The target is 50S ribosomal protein L30 from Nitrospiraceae: MSSAKKNEVSCLVIKLKRSPIGSNKNIRLILKGLGLRRMQQVVQRPDTKQVQGLVDKVKHLVEVTHP

The starting binder is a nanobody, numbered sequentially along its chain: QVQLVESGGGLVQAGGSLRLSCAVSGRTLIPLTLGWFRQAPGKEREFVATILEYLDKILYADSVKGRFTISRDTAKNMVFLQMNSLKIEDTALYYCAVALDADPGAATRPSFYDYWGQGTQVTVSS

Modelled complex:
Amino acid sequence: MSSAKKNEVSCLVIKLKRSPIGSNKNIRLILKGLGLRRMQQVVQRPDTKQVQGLVDKVKHLVEVTHP
Amino acid sequence: QVQLVESGGGLVQAGGSLRLSCAVSGRTLIPLTLGWFRQAPGKEREFVATILEYLDKILYADSVKGRFTISRDTAKNMVFLQMNSLKIEDTALYYCAVALDADPGAATRPSFYDYWGQGTQVTVSS
Repeated sequence: MSSAKKNEVSCLVIKLKRSPIGSNKNIRLILKGLGLRRMQQVVQRPDTKQVQGLVDKVKHLVEVTHP
Repeated sequence: QVQLVESGGGLVQAGGSLRLSCAVSGRTLIPLTLGWFRQAPGKEREFVATILEYLDKILYADSVKGRFTISRDTAKNMVFLQMNSLKIEDTALYYCAVALDADPGAATRPSFYDYWGQGTQVTVSS
């Protein structure tokens, strides 16, 4: 098995689909850390346990796709 | 690393048409925003058109609406700019650009884009 596959990081495509207005400070900090400030923004982030944990906390505001 | 190669530029009479192509290659993530910019001598790089993939949006500069059409062939990793009813003021070096993220509020600014091609010259004569 080639070691080249270990260098390819799976990614999550994360779209902010609902307004963060009314969200608490922790939720807003998580979105900011992901790079999501306004509705309709879409970001790509590594599919790591850290990113997955962050996404889980803002699941109600985002749409996640595995490209 | 993403690489962009534009083609299809040339000399054309006013009122004519050209089709620009951009080949997008590399082993990195698939870009979510693909666009065209242009730069005339002595001017800043100017937004022309962009496709924002996961948002099903296409944006055009007002100066090209109705005359230019941006499209893509996802299977071939190609982006196109069909330019009709060309005017002398369309003369410029045309750049293909891509961004890894998508943001309709930022996609008209060159600073949003992560990778750029070398450009292909379009010259419109009277």

Every structure and change in binding described here is a computed prediction, not a measurement.

Binder Leu100, in CDR3, hydrogen-bonds through its backbone to target Gln44. Is the leucine 100 to threonine variant predicted to bind more strongly?

Result: Yes, and it becomes the parent sequence. The backbone bond stays, while binder Ile30 and Tyr54 gain contacts with target Pro67 and Thr65, respectively. The smaller, branched side chain may let the loops settle differently.

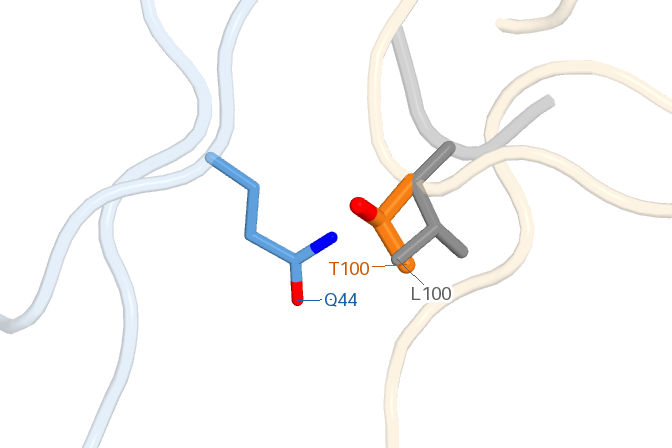
Leucine 100 to threonine near target Gln44, with the old side chain gray, the new one orange and target residues blue. Throughout, dashed lines are the polar contacts of just the one model drawn; some don't hold up in repeat predictions, and the text doesn't count them.

Binder Tyr54, in CDR2, rests on target Val13 and Thr65. True or false: tyrosine 54 to alanine weakens predicted binding.

Result: True. The variant has no reliable pose, probably because a methyl group cannot cover the surface the ring did.

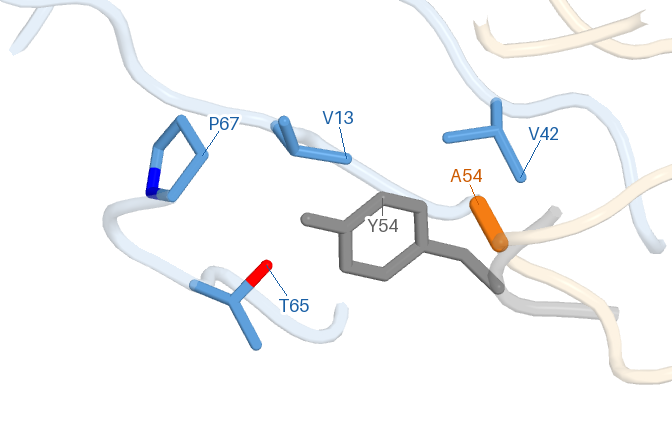
Tyrosine 54 to alanine, with target Val13, Val42, Thr65 and Pro67.

Next to Tyr54, binder Leu55 lies against target Lys15, Gln40 and Val42. Is complex formation favoured or disfavoured by tyrosine 54 to phenylalanine plus leucine 55 to phenylalanine?

Result: Strongly disfavoured in the prediction, with no convincing placement. Either the lost hydroxyl or the added bulk could be responsible.

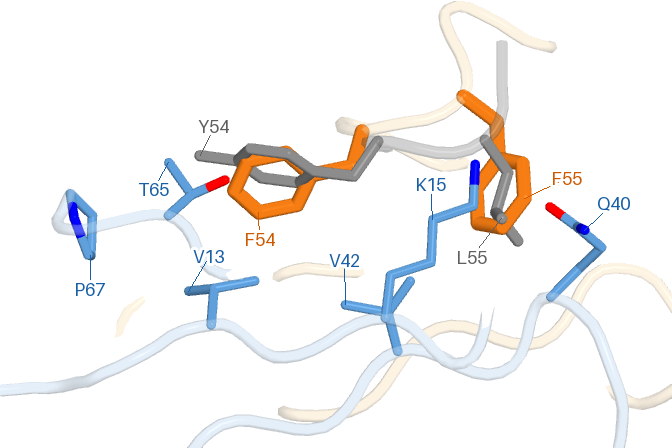
Tyrosine 54 and leucine 55 to phenylalanine, with target Val13, Lys15, Gln40 and Val42.

Binder Glu53 only grazes target Val42. How does glutamate 53 to asparagine, paired with leucine 55 to phenylalanine, affect affinity?

Result: Predicted affinity decreases. Asn53 makes no lasting contact, and Phe55 keeps only Val42. Binder Tyr54 shifts from target Thr65 to Lys15 and Glu63, and binder Arg109 nears the like-charged target Arg38. The ring may fit poorly in leucine's place.

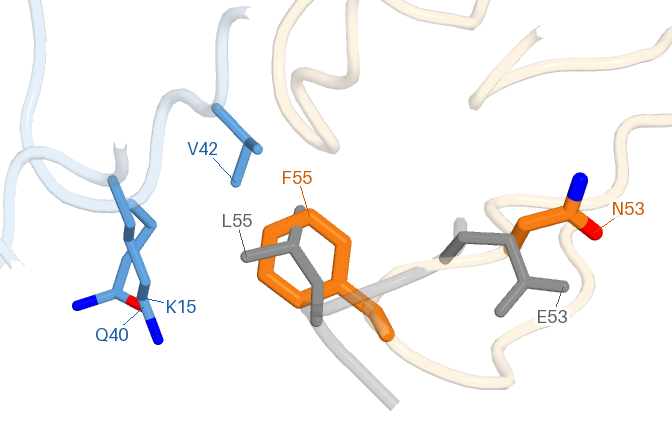
Glutamate 53 to asparagine and leucine 55 to phenylalanine, with target Lys15, Gln40 and Val42.

Binder Thr100 bonds to target Gln44, while binder Asp101 touches target Val43 and bonds to the Gln44 backbone. Tighter or looser binding after threonine 100 to isoleucine and aspartate 101 to asparagine?

Result: Neither, by the prediction, so the parent sequence stays. All these contacts survive, suggesting that similar shapes suffice here.

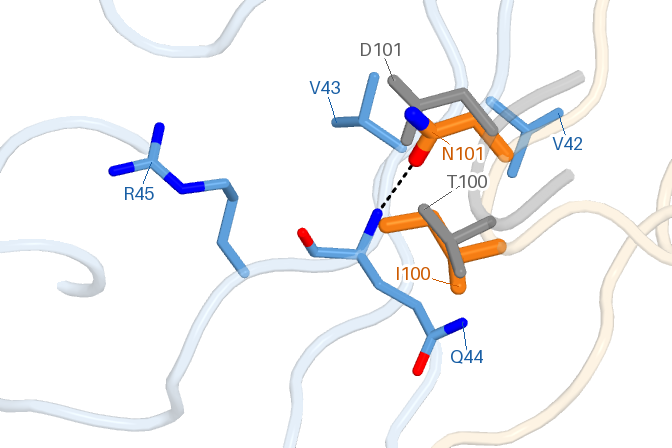
Threonine 100 to isoleucine and aspartate 101 to asparagine, with target Val43, Gln44 and Arg45.

Binder Leu29, in CDR1, brushes target Gln44. Binder Asp103 forms a salt bridge with target Arg38 and a hydrogen bond with Gln41. Do leucine 29 to tryptophan and aspartate 103 to tyrosine raise, lower or preserve binding?

Result: They raise predicted binding, and both enter the parent sequence. Trp29 stays peripheral, Tyr103 lies against Arg38 and Gln41, and binder Leu32 gains target Val43. An aromatic face can suit those long polar side chains, though this trial cannot separate the mutations.

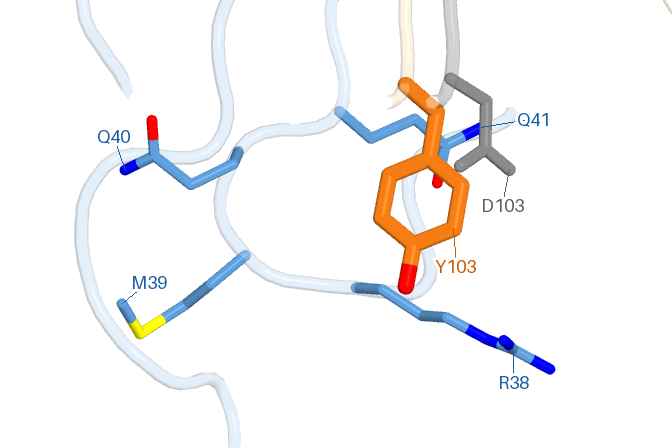
Aspartate 103 to tyrosine, with target Arg38 and Gln41.

Binder Asp101 and Pro104 touch target Val43 and Gln40, respectively. Do aspartate 101 to glutamate and proline 104 to serine make a stronger binder?

Result: Yes, in the model, and both join the parent sequence. Glu101 keeps Val43 and hydrogen-bonds to target Gln41, Ser104 has no steady partner, and binder Tyr54 gains target Val42. Glutamate's longer reach or a more flexible loop could explain the gain.

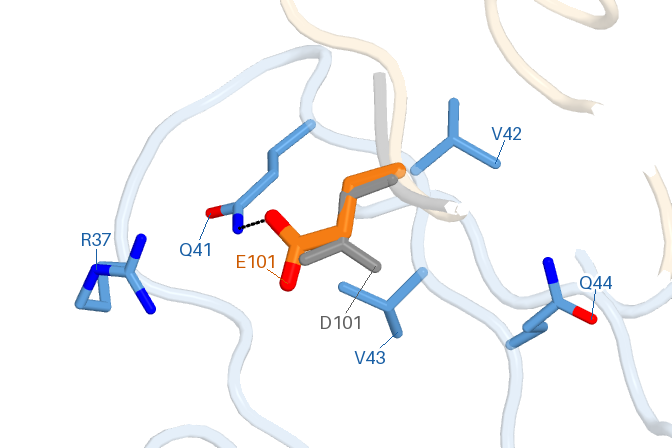
Aspartate 101 to glutamate, with target Gln41 and Val43.

Binder Leu55 contacts target Lys15, Gln40 and Val42, and binder Glu101 contacts Gln41 and Val43. True or false: leucine 55 to tryptophan with glutamate 101 to asparagine strengthens predicted binding.

Result: False, it becomes much weaker. Trp55 keeps only Val42, Asn101 bonds to the target's Gln44 backbone instead of Gln41, and binder Leu32 loses target Val13, Val42 and Val43. A large ring at 55 may dislodge the binder, though Asn101 could contribute.

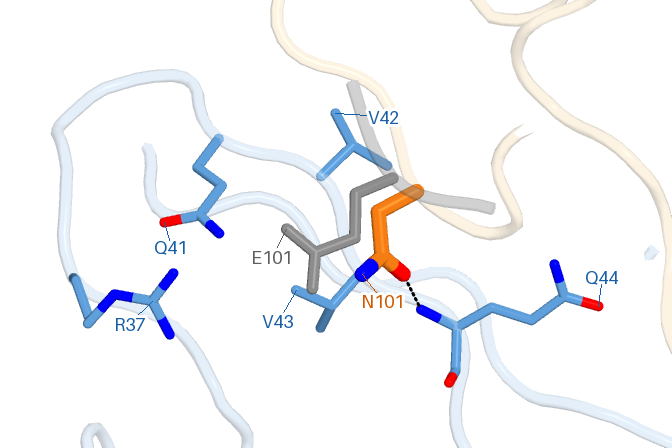
Glutamate 101 to asparagine, with target Gln41, Val43 and Gln44.

Binder Glu101 and Tyr103 both engage target Gln41, and also touch Val43 and Arg38, respectively. Is complex formation favoured or disfavoured by glutamate 101 to aspartate plus tyrosine 103 to aspartate?

Result: Disfavoured, as modelled. Asp101 and Asp103 form salt bridges with target Arg45 and Arg38, but binder Ile30, Leu32 and Leu55 each lose some packing. The charge pairs apparently do not make up for it.

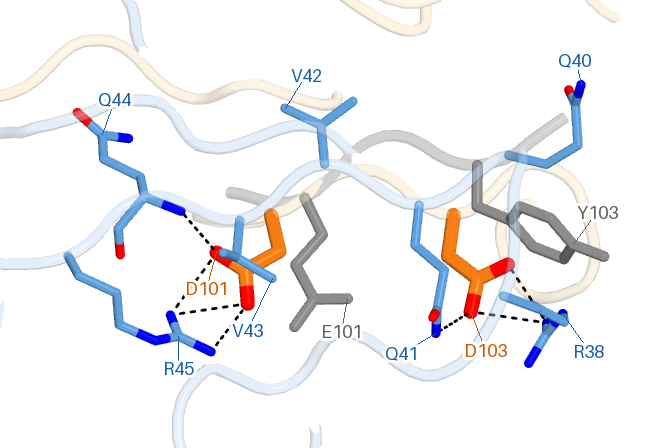
Glutamate 101 and tyrosine 103 to aspartate, with target Arg38, Gln41, Val43 and Arg45.

Binder Thr100 bonds to target Gln44, and binder Tyr103 covers target Arg38 and Gln41. What do threonine 100 to leucine and tyrosine 103 to aspartate do to affinity?

Result: Predicted affinity falls sharply. Leu100 keeps the backbone bond and Asp103 pairs with Arg38, but binder residues 101 and 103 both lose Gln41. Both mutations reverse earlier changes, and either may contribute.

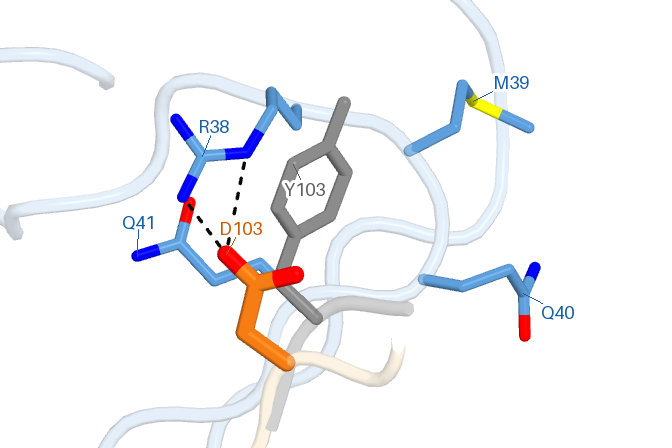
Tyrosine 103 to aspartate, with target Arg38 and Gln41.

Binder Ile30 touches target Pro67 and bonds through its backbone to target Gln44. Tighter or looser binding after isoleucine 30 to arginine?

Result: Looser, in the prediction. Arg30 retains both contacts, so they leave the drop unexplained.

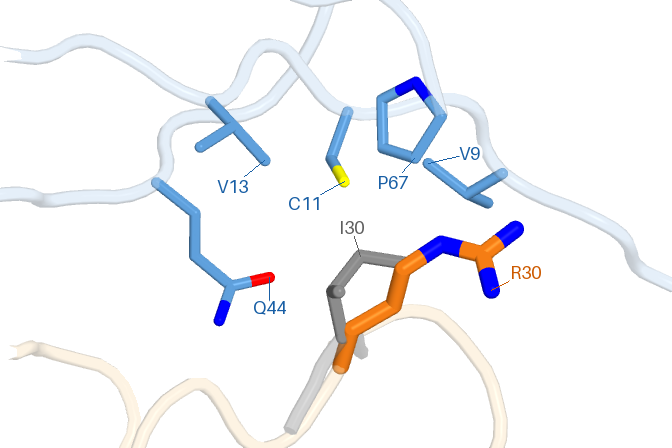
Isoleucine 30 to arginine, with target Gln44 and Pro67.

Consider isoleucine 30 to arginine, beside target Gln44 and Pro67, together with tyrosine 103 to aspartate, over target Arg38 and Gln41. Does the pair raise, lower or preserve binding?

Result: It greatly lowers predicted binding. Asp103 pairs with Arg38, binder Glu101 trades Gln41 for target Arg45, and binder Leu32 loses target Val43. The drop exceeds that of Arg30 alone, implicating position 103.

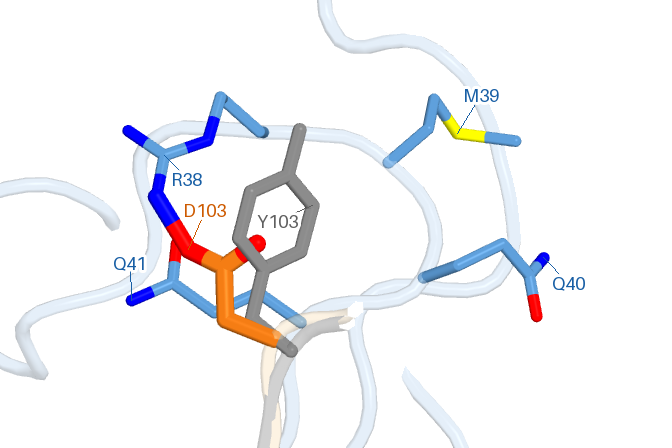
Tyrosine 103 to aspartate, with target Arg38, Gln40 and Gln41.

Binder Ala102 sits against target Val42, and their backbones share a hydrogen bond. Is the alanine 102 to valine variant a stronger binder?

Result: No, it is predicted to be far weaker. Val102 keeps both interactions, but binder Leu32 loses target Val13, Val42 and Val43. The extra methyl groups probably wedge the surfaces apart.

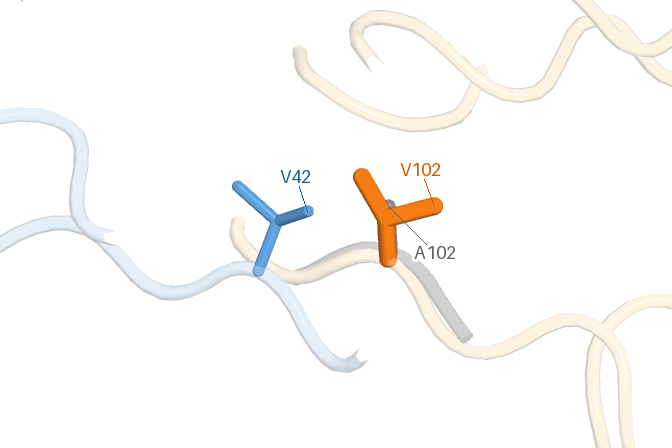
Alanine 102 to valine, with target Val42.

Binder Tyr103 rests on target Arg38 and Gln41. True or false: tyrosine 103 to aspartate, by itself, weakens predicted binding.

Result: True, by a wide margin. Asp103 is left with only the Arg38 salt bridge. This isolates tyrosine's contribution and suggests that its broad contact outweighs a charge pair that competes with water.

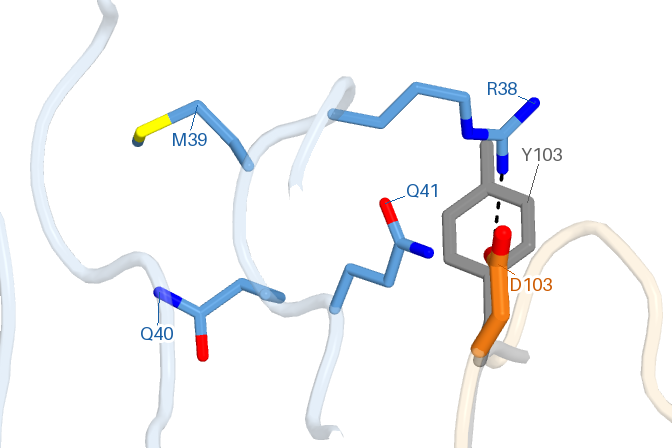
Tyrosine 103 to aspartate, with target Arg38, Met39 and Gln41.

Binder Tyr54 spans target Val13, Val42 and Thr65, while binder Glu101 meets target Gln41 and Val43. Is complex formation favoured or disfavoured by tyrosine 54 to valine plus glutamate 101 to phenylalanine?

Result: Heavily disfavoured in the model, with no dependable pose. Valine may be too short, and phenylalanine's side chain cannot make glutamate's hydrogen bond, but their effects are not separated.

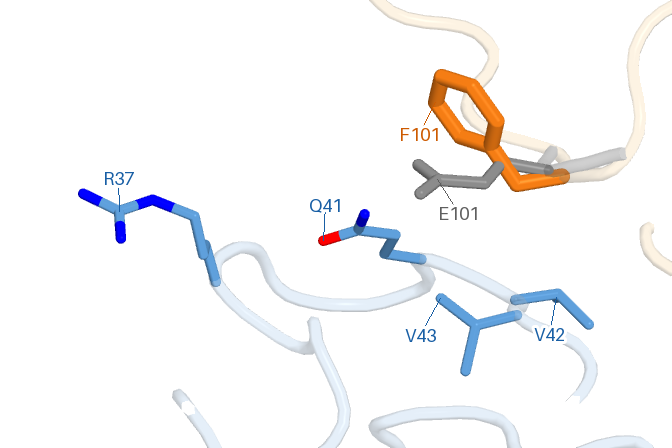
Glutamate 101 to phenylalanine, with target Gln41 and Val43.

Binder Ile30 meets target Gln44 and Pro67, and binder Leu32 nestles among target Val13, Val42 and Val43. How do isoleucine 30 to glutamine and leucine 32 to phenylalanine affect affinity?

Result: Predicted affinity drops steeply, and the binder's placement is uncertain. Crowding among the valines or lost nonpolar contact at Pro67 could be the cause.

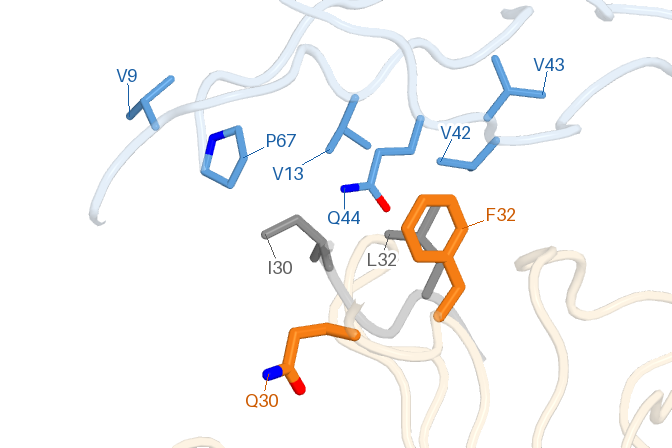
Isoleucine 30 to glutamine and leucine 32 to phenylalanine, with target Val13, Val42, Val43 and Pro67.

Binder Thr28 skims target Val9, and binder Tyr54 covers target Val13, Val42 and Thr65. Tighter or looser binding after threonine 28 to methionine and tyrosine 54 to lysine?

Result: Looser, as computed. Met28 finds no stable contact, Lys54 keeps only Val42, and binder Leu32 loses target Val13 and Val43. A slender, charged chain is probably a poor substitute for the ring.

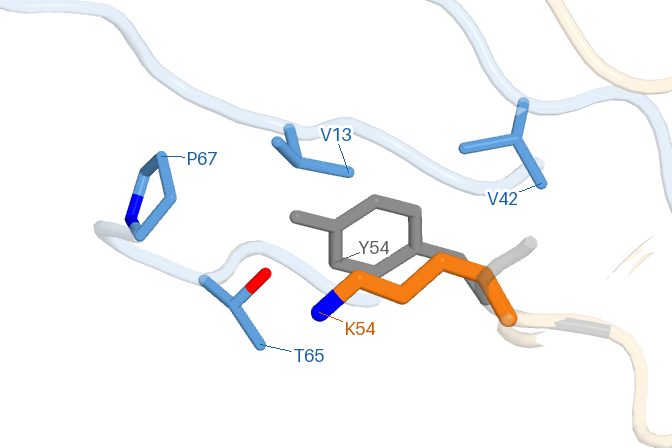
Tyrosine 54 to lysine, with target Val13, Val42 and Thr65.

Binder Trp29 lightly touches target Val9 and Gln44. Does tryptophan 29 to phenylalanine raise, lower or preserve binding?

Result: It preserves predicted binding, and the parent sequence stands. Phe29 just brushes Gln44, so ring size seems to matter little at this edge.

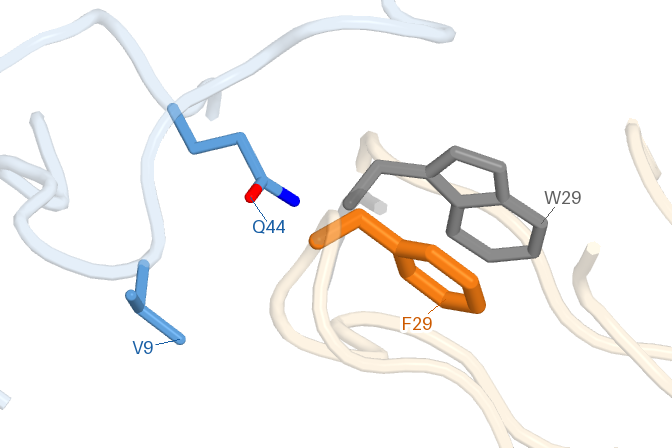
Tryptophan 29 to phenylalanine, with target Val9 and Gln44.

The best design carries Trp29, Thr100, Glu101, Tyr103 and Ser104. It has a confidently modelled interface and is predicted to bind far better than the start: QVQLVESGGGLVQAGGSLRLSCAVSGRTWIPLTLGWFRQAPGKEREFVATILEYLDKILYADSVKGRFTISRDTAKNMVFLQMNSLKIEDTALYYCAVATEAYSGAATRPSFYDYWGQGTQVTVSS

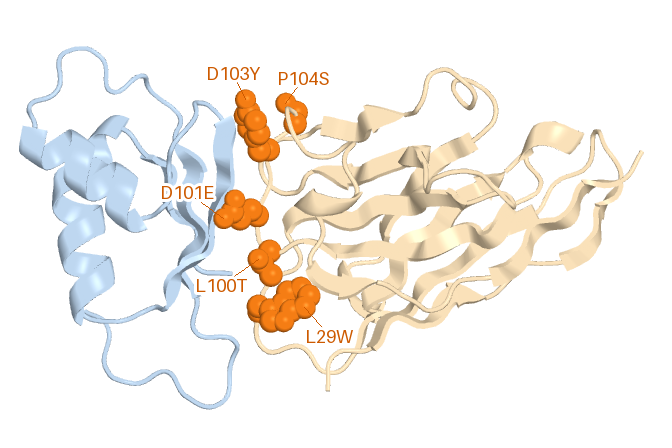
The final complex, with the target pale blue, the binder pale orange and the changed side chains as orange spheres.

The predictions favour a binder that fits closely along the target's strand from Gln40 to Gln44. Binder residues 30, 100 and 102 supply backbone hydrogen bonds, with isoleucine preferred to arginine at 30, threonine to leucine at 100, and small alanine to valine at 102. Leu32, Tyr54 and Leu55 cover the patch around target Val13 and Val42. Tyrosine at 103 suits target Arg38 and Gln41, and glutamate at 101 reaches Gln41, though its benefit is never isolated.

The predictions argue against extra bulk at 102 and against trading Tyr103 for a salt bridge. Replacing Tyr54 or putting rings at 32 or 55 also fares poorly, though mostly in combination with other mutations.